The target is a VOC domain-containing protein from Aquitalea.

Target sequence: MHYHNARLLEQVHVVVADLAASKRFYQAILHELGRTLSAEGADFFRADELLVTGGKPEQRSHVHLVFRAASAQLLTGFVAAGLAAGGRPAPSLVLGDDSKRCTLLDPDGNPVHAVVDATPASEDKPGLLEHKAPFTVCE

Starting minibinder sequence: SEEEYYRNMAIELYETALAIGRMIKKLLGEGVSEESKKEFEELMEKLKNADPTDYKETVELYESLAKLLGKVWVEVKEEKAAAAQ

In silico complex, binder last:
């Protein structure tokens, strides 16, 4: 059995106009996906591969971010928490019992998606590492 | 054309507003304030009677329902936290 040692991307650096606002937003949506920030400081925060820093408006990044959701049941919380924390709904927001995808706009207007992993975990699939990320239950 | 663009945007926002309404409905319960429940009923009645191709009207309903969804979610979280004590 071959282990892949790392994710394909080691780091993605996103520059935002208002770091505090983005931190509130990303912290809220990631919490609903069972994740927490992996690091933070006065001028940055990090969620695993994602590094976010503040910059001038003209330096801000234009990205689409896609996060995995463990189940469709998390999508309502992702959308609702993001909206409560300064996000906006995207024009193509899809919400339904059988929906596998939803989208928000972050405080900078970047599309941020949550998608349900439709593929079960498999030992035979290249590039998959079995690991247990911290899962925070807010109940 | 610009007119066609805004008409298509209005239809998309209308469908998004319906989806937000379904999310709010799933969250309704004992923890949601009577103010929020009343606002939901009023917005859904307006949405029911709206012209899906009217960009101004659909933007206003979409924004109001999105704001209400965030408010309702906070109310549900606060009720859940209180019940856990």
């Amino acid at each position: 059995m071959h282990y892949h040692n790392a994710r394909l991307l080691e780091q993605v650096h996103v520059v935002v106009a208002d770091l505090a606002a983005s931190k509130r937003f990303y912290q809220a949506i990631l919490h609903e996906l069972g994740r927490t920030l992996s690091a933070e400081g006065a001028d940055f925060f990090r969620a695993d591969e994602l590094l976010v820093t503040g910059g001038k408006p003209e330096q801000r990044s234009h990205v689409h971010l896609v996060f995995r959701a463990a189940s469709a049941q998390l999508l309502t919380g992702f959308v609702a928490a993001g909206l409560a924390a300064g996000g906006r709904p995207a024009p193509s927001l899809v919400l339904g019992d059988d929906s596998k995808r939803c989208t928000l706009l972050d405080p900078d207007g970047n599309p941020v998606h949550a998608v349900v992993d439709a593929t079960p975990a498999s030992e035979d699939k290249p590039g998959l590492l079995e690991h247990k990320a911290p899962f925070t239950v807010c109940e | 054309s610009e007119e066609e663009y805004y008409r298509n945007m209005a239809i998309e926002l209308y469908e998004t507003a319906l989806a937000i309404g379904r999310m709010i409905k799933k969250l309704l319960g004992e923890g949601v304030s009577e103010e929020s429940k009343k606002e939901f009923e009023e917005l859904m009645e307006k949405l029911k009677n709206a012209d899906p191709t009217d960009y101004k009207e659909t933007v206003e309903l979409y924004e109001s329902l999105a704001k209400l969804l965030g408010k309702v979610w906070v109310e549900v979280k606060e009720e859940k936290a209180a019940a856990a004590q």

All structures here are computer models, and every effect on binding is predicted from them rather than measured.

## Variant 1: Arg22Gln

Replacing Arg22 with glutamine in the binder's first helix is predicted to be neutral. The arginine only grazes target Leu95, and the glutamine finds no lasting partner, so there is apparently little to lose or gain. The starting design remains the parent sequence, against which variants are compared until one improves on it.

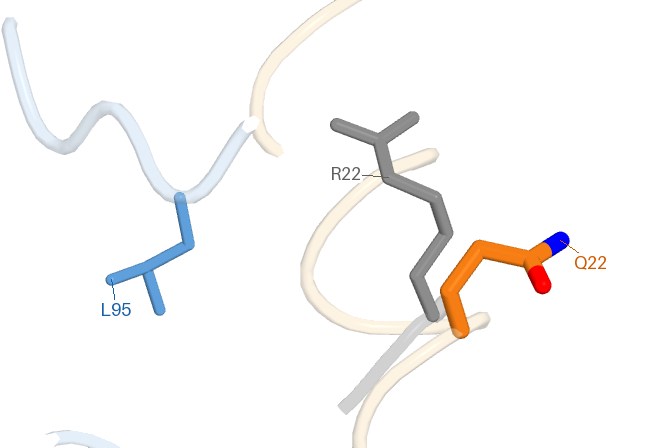
Arg22Gln beside target Leu95, with the old side chain in gray, the new one in orange and the target in blue. Throughout, dashed lines are the polar contacts of just the one model drawn; the text goes by what most predictions agree on, which may be fewer bonds.

## Variant 2: Leu27Ala

Leu27Ala, further along helix 1, is expected to hurt. The leucine rests against target Thr76, whereas the alanine variant cannot be placed reliably on the target. Cutting the side chain back to a methyl group probably removes useful packing. Leu27 stays.

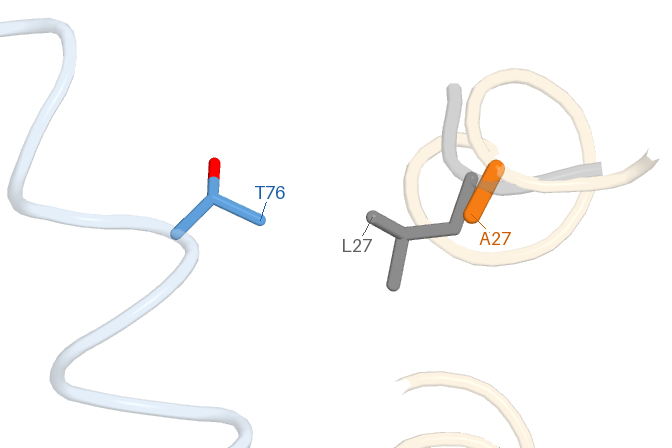
Leu27Ala shown with target Thr76.

## Variant 3: Thr16Ile

With Thr16Ile in helix 1, predicted affinity decreases. Threonine packs against target Leu93, and isoleucine keeps that contact while also reaching Leu95. Extra hydrophobic contact is therefore no guarantee of improvement: the added bulk or the missing hydroxyl may cost more than it brings. The substitution is dropped.

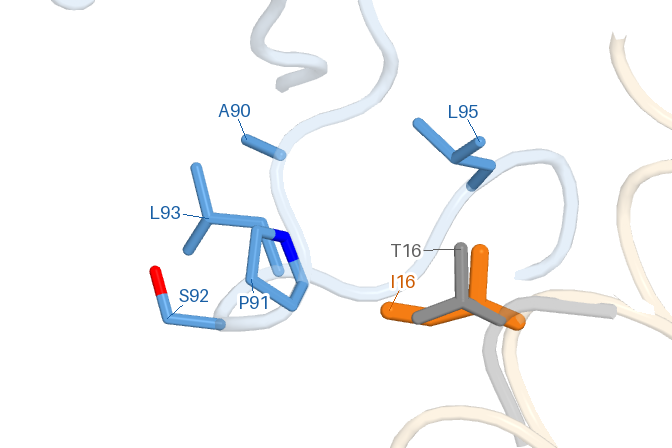
Thr16Ile next to target Pro91, Ser92, Leu93 and Leu95.

## Variant 4: Ala19Leu

The helix 1 variant Ala19Leu is expected to be a weaker binder. Alanine sits against target Leu95, but the larger leucine holds no consistent contact, and the binder shifts on the target. This suggests that the helix lies too close here to accommodate a long side chain. Ala19 is retained.

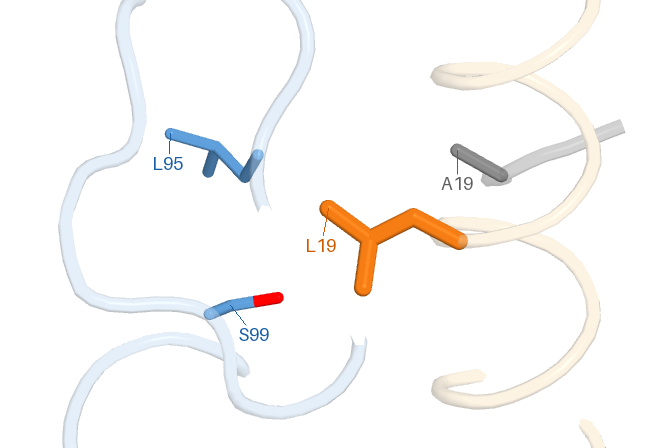
Ala19Leu with target Leu95 and Ser99.

## Variant 5: Thr16Ser

Thr16Ser is predicted to be beneficial. Where threonine packs against target Leu93, serine forms a hydrogen bond to that residue's backbone, and binder Tyr62 also gains contact with Leu93. Serine keeps the hydroxyl but lacks the methyl branch, which may let it approach the loop more closely. That reading also fits the decline with isoleucine. This variant becomes the parent sequence.

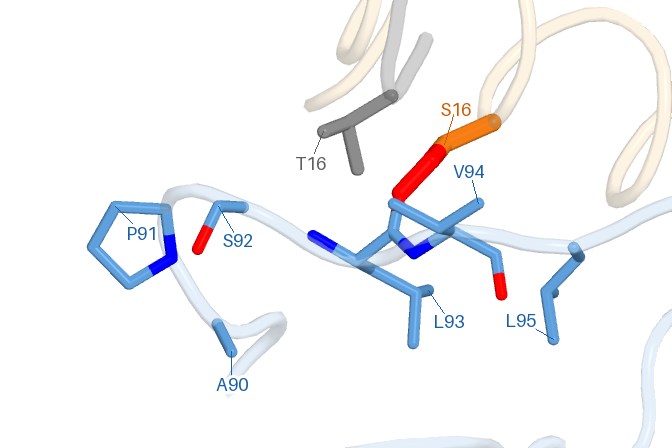
Thr16Ser along the target stretch from Ala90 to Leu95.

## Variant 6: Tyr62Phe and Leu69Glu

Together, Tyr62Phe and Leu69Glu in helix 3 are predicted to be strongly deleterious. In the parent sequence, Tyr62 contacts target Pro89, Ala90 and Leu93 and hydrogen-bonds to the Ala90 backbone, while Leu69 lies against target Val79, Ala80 and Leu83. The variant has no dependable binding position. One substitution removes a bonding hydroxyl and the other brings charge to a nonpolar patch, but their effects cannot be separated. Neither is kept.

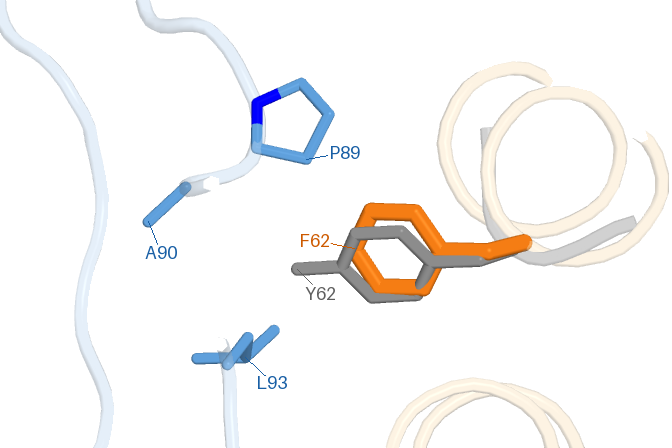
Tyr62Phe with target Pro89, Ala90 and Leu93, the variant superimposed on the parent's pose.

## Variant 7: Leu69Phe

Leu69Phe sends computed binding sharply down. The ring still touches target Val79 and Ala80 but trades Leu83 for Thr76, and the binder moves. Over on helix 1, Ala19 loses target Leu95, Ile20 loses target Leu93, and Arg22 loses the salt bridge it makes to target Asp97 in the parent sequence. Although hydrophobic, phenylalanine seems to fit poorly enough to disturb the neighboring helix. It is discarded.

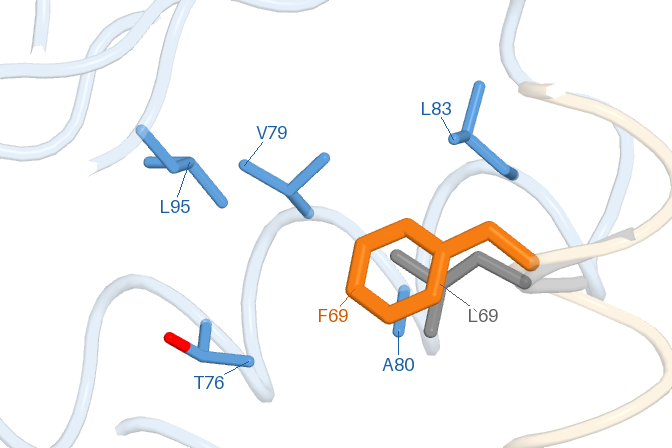
Leu69Phe among target Thr76, Val79, Ala80, Leu83 and Leu95.

## Variant 8: Leu69Tyr

Leu69Tyr is expected to hurt severely. Leucine's packing against target Val79, Ala80 and Leu83 gives way to an uncertain placement of the whole binder. Tyrosine presumably shares phenylalanine's problem of shape, while adding a hydroxyl that these nonpolar side chains cannot satisfy. The parent sequence is unchanged.

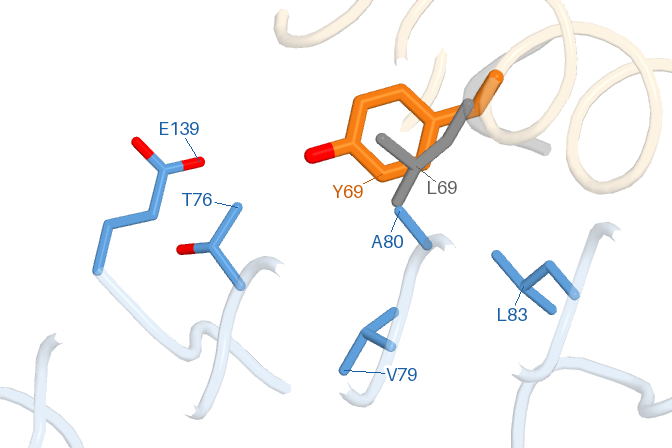
Leu69Tyr with target Thr76, Val79, Ala80 and Leu83.

## Variant 9: Ser16Phe

For Ser16Phe, predicted affinity decreases greatly. The hydrogen bond to the backbone of target Leu93 is replaced by packing against Leu95. Binder Ile20 and Tyr62 both lose target Leu93, and binder Ala66 loses target Pro89. A large ring probably wedges the loop away, consistent with a preference for something small and polar at position 16. Serine stays.

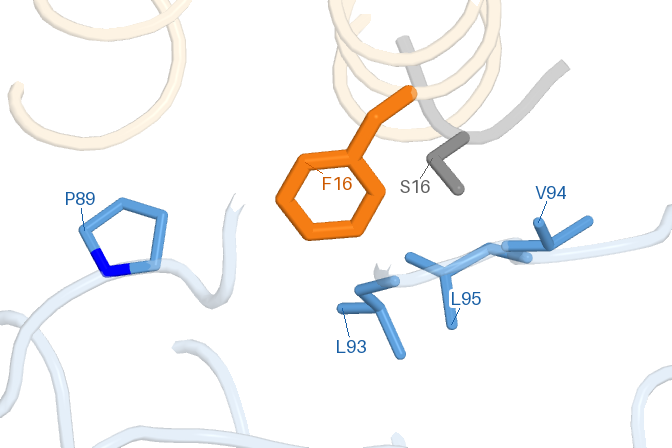
Ser16Phe near target Pro89, Leu93, Val94 and Leu95.

## Variant 10: Leu69Gln

The Leu69Gln variant is expected to be a much weaker binder. Its modelled position is too uncertain to assign new contacts. Glutamine is close to leucine in size, so the likely difficulty is polarity: the side chains of target Val79, Ala80 and Leu83 offer an amide no hydrogen bonds to replace those it makes with water. Leucine is retained.

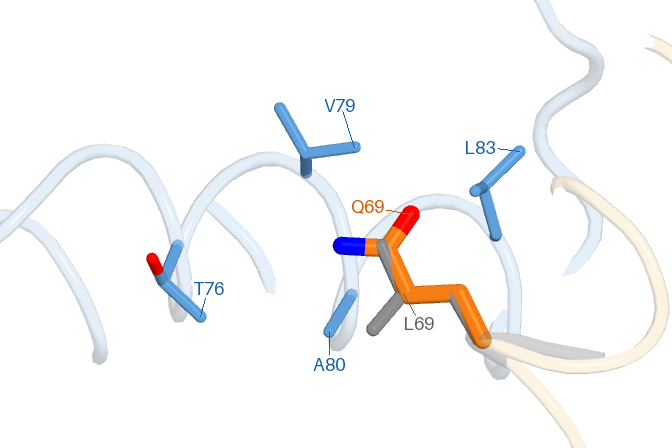
Leu69Gln overlaid on the parent's pose, with target Thr76, Val79, Ala80 and Leu83.

## Variant 11: Met23Ser

Met23Ser, in helix 1, is predicted to be highly deleterious. Methionine lies against target Thr76 and Val79, whereas serine only brushes Thr76 and Leu95. The salt bridge from binder Arg22 to target Asp97 also disappears, as does the contact of binder Leu69 with target Leu83. A short polar residue probably leaves a gap that the long nonpolar one fills, and it is not carried forward.

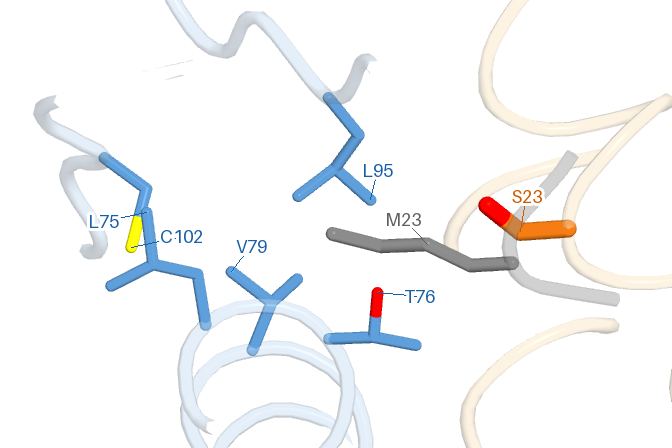
Met23Ser with target Leu75, Thr76, Val79, Leu95 and Cys102.

## Variant 12: Ala66Phe

When Ala66Phe is introduced into helix 3, computed binding goes down steeply. The alanine's methyl group sits against target Pro89, and with phenylalanine no convincing arrangement of the complex emerges. If a methyl already reaches the target, there is likely no room for a ring. Ala66 remains.

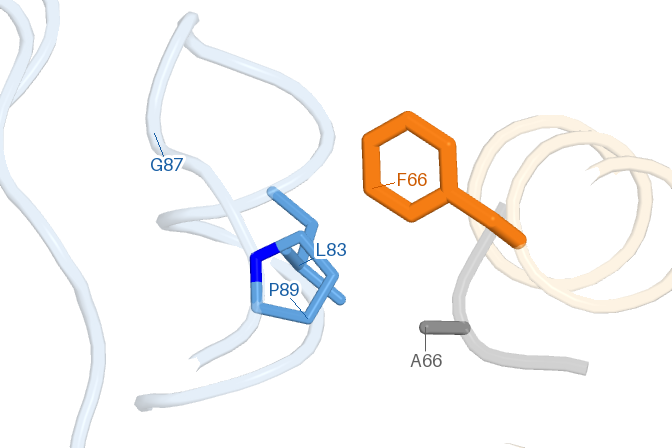
Ala66Phe beside target Leu83, Gly87 and Pro89.

## Variant 13: Glu15Ile

The helix 1 substitution Glu15Ile is expected to hurt. Glutamate makes only glancing contact with target Leu95, and isoleucine makes none that persists. Nearby, binder Ser16 loses its hydrogen bond to target Leu93, and binder Ala19 loses target Leu95. Position 15 may thus matter indirectly, through how its neighbors meet the loop. The variant is set aside.

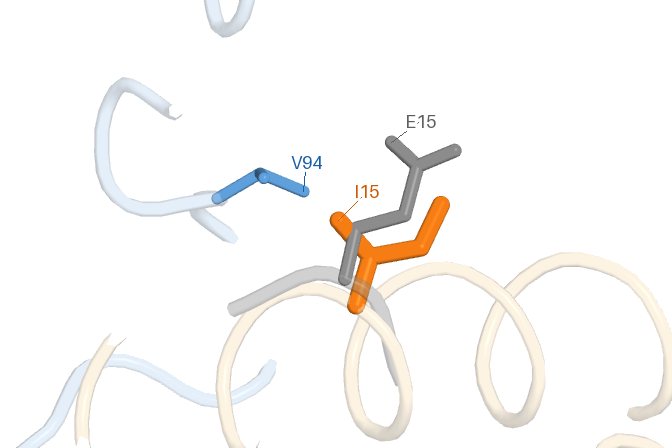
Glu15Ile shown with target Val94.

## Variant 14: Glu15Val

Glu15Val is predicted to be strongly deleterious. Valine skims target Val94 instead of Leu95, and binder Ala19 again loses Leu95. Both valine and isoleucine branch at the beta carbon and suit helices less well than glutamate, which could unsettle this segment. The contacts do not explain why valine fares worse. Glu15 is kept.

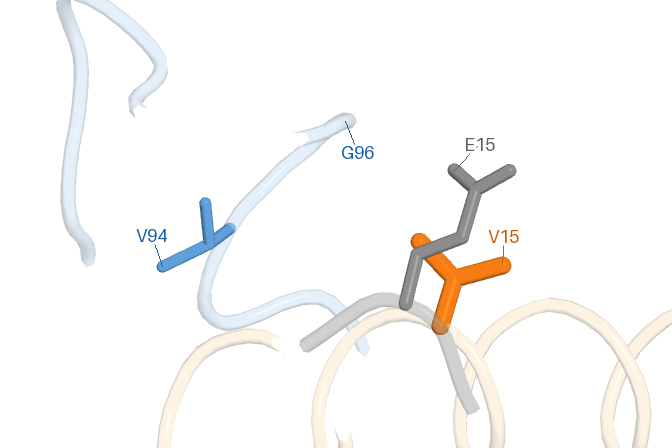
Glu15Val with target Val94 and Gly96.

## Variant 15: Leu69Ala

With Leu69Ala, predicted affinity falls by a large margin. Of leucine's contacts with target Val79, Ala80 and Leu83, only a faint touch on Ala80 survives. Binder Ala66 picks up Leu83, while binder Arg22 loses its salt bridge to target Asp97. Alanine appears too short, just as the rings appear too bulky and glutamine too polar. Leu69 stays.

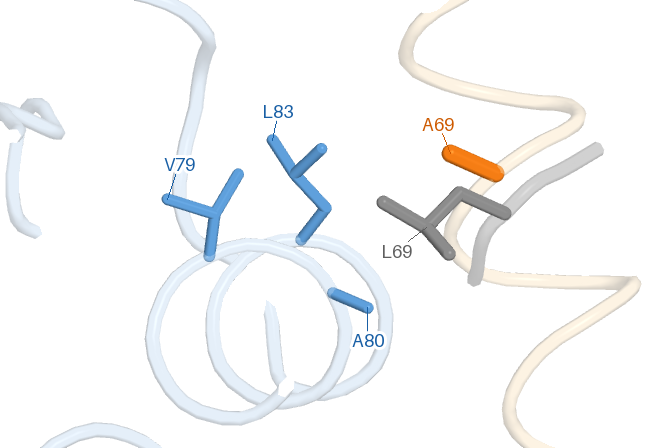
Leu69Ala opposite target Val79, Ala80 and Leu83.

## Variant 16: Met23Leu

Met23Leu is expected to give a weaker binder. Leucine keeps target Thr76 but contacts Leu95 in place of Val79, and the bridge between binder Arg22 and target Asp97 is lost. The penalty is smaller than with serine, suggesting that nonpolar bulk does part of the job and methionine's flexible, unbranched reach does the rest. Met23 is retained.

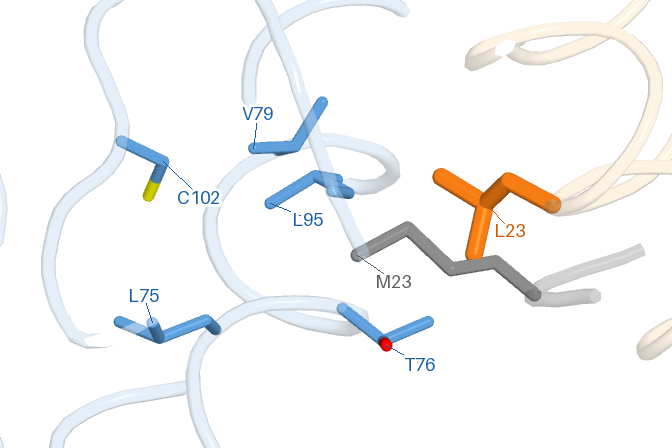
Met23Leu among target Leu75, Thr76, Val79, Leu95 and Cys102.

## Variant 17: Lys26Glu

With the charge reversal Lys26Glu in helix 1, computed binding goes up. Lys26 pairs with target Asp97 in the starting design, but in the parent sequence it merely grazes target Thr76. Glutamate forms a hydrogen bond to that threonine, a natural partner for a carboxylate. This plausibly accounts for the gain, which comes even though binder Arg22 loses its salt bridge to Asp97. Glu26 joins Ser16 in the parent sequence.

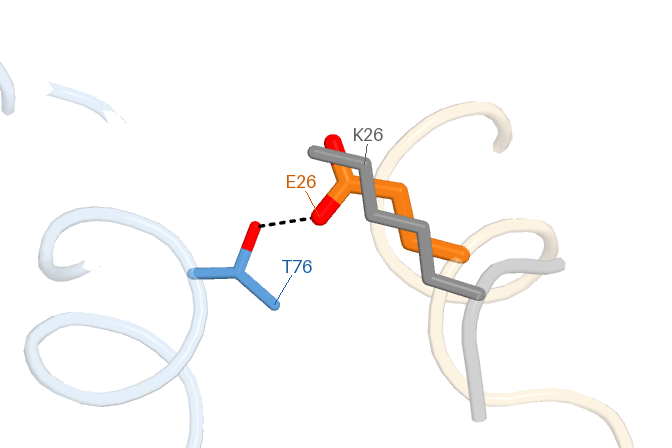
Lys26Glu next to target Thr76.

## Variant 18: Gly70Ala

Gly70Ala, in helix 3, is expected to help. Glycine hardly reaches target Ala80, Leu83 and Ala84, whereas alanine settles against Leu83 and Ala84. Binder Met9 also gains contact with target Pro91. The added methyl probably fills a small nonpolar gap, and alanine's greater preference for helices may contribute too. The substitution enters the parent sequence.

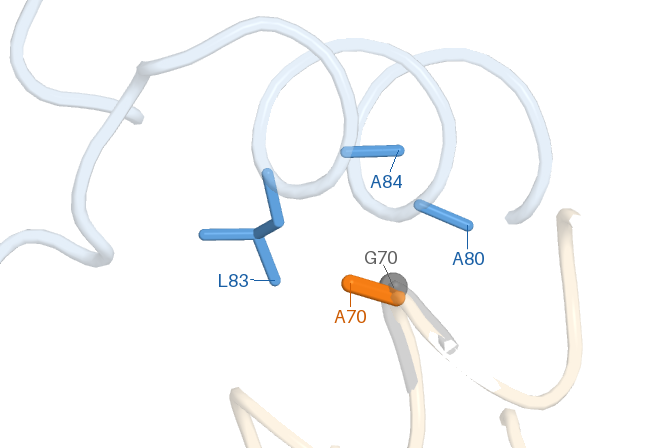
Gly70Ala with target Ala80, Leu83 and Ala84.

## Variant 19: Tyr62Met and Trp73Tyr

When Tyr62Met and Trp73Tyr are combined in helix 3, predicted affinity increases. Met62 keeps the contact with target Pro89 but gives up the hydrogen bond to the Ala90 backbone. Tyr73 preserves tryptophan's packing against target Glu32, Ala80 and Ala81, loses Gly77 and adds a hydrogen bond to Glu32. Elsewhere, binder Ala19 gains target Val94, and binder Ser16 loses packing against target Leu93 while still bonding to its backbone.

The tyrosine hydroxyl may suit the carboxylate of Glu32, and flexible methionine may adapt well to Pro89, but neither substitution is tested alone, so the credit belongs to the pair. Both are kept.

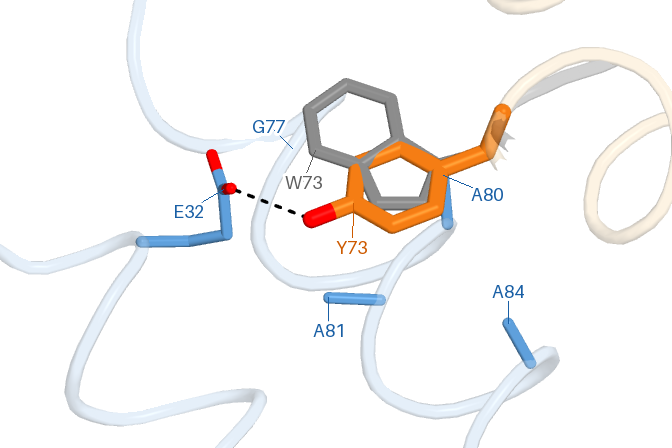
Trp73Tyr with target Glu32, Gly77, Ala80, Ala81 and Ala84.

## The final design

The best design overall carries Thr16Ser, Lys26Glu, Tyr62Met, Gly70Ala and Trp73Tyr. It is expected to be a much stronger binder than the starting design, and its interface is modelled with confidence.

Final sequence: SEEEYYRNMAIELYESALAIGRMIKELLGEGVSEESKKEFEELMEKLKNADPTDYKETVELMESLAKLLAKVYVEVKEEKAAAAQ

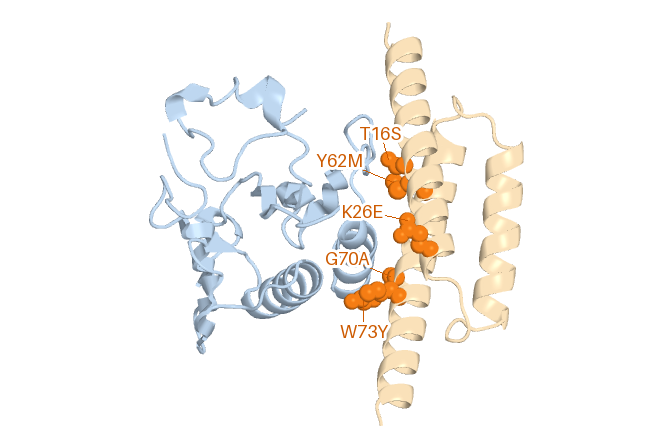
The whole final complex, with the target in pale blue, the binder in pale orange and the side chains that differ from the start as orange spheres.

## What this target wants from a binder

Against the target helix spanning Thr76 to Ala84, the predictions favor nonpolar side chains of closely matched size. Binder Met23 covers target Thr76 and Val79, Leu27 meets Thr76, Leu69 sits on Ala80 and Leu83, and Ala70 fits against Leu83 and Ala84. Hydrogen bonds complement this packing, from binder Glu26 to target Thr76 and from binder Tyr73 to target Glu32.

Along the target loop from Pro89 to Val94, they favor small residues where the binder appears to come closest: Ser16 bonds to the backbone of target Pro91 and Leu93, Ala19 touches Val94, and Ala66 touches Pro89. Around these, binder Leu13, Ile20 and Met62 pack against target Pro91, Leu93 and Pro89, respectively, and binder Glu12 bonds to target Ser92, although alternatives at positions 12, 13 and 20 are untested.

The predictions argue against bulk at binder positions 16, 19 and 66, beta-branched residues at 15, and shorter side chains at 23 and 27. Position 69 looks especially demanding, since aromatic, polar and small replacements for its leucine all greatly reduce predicted affinity.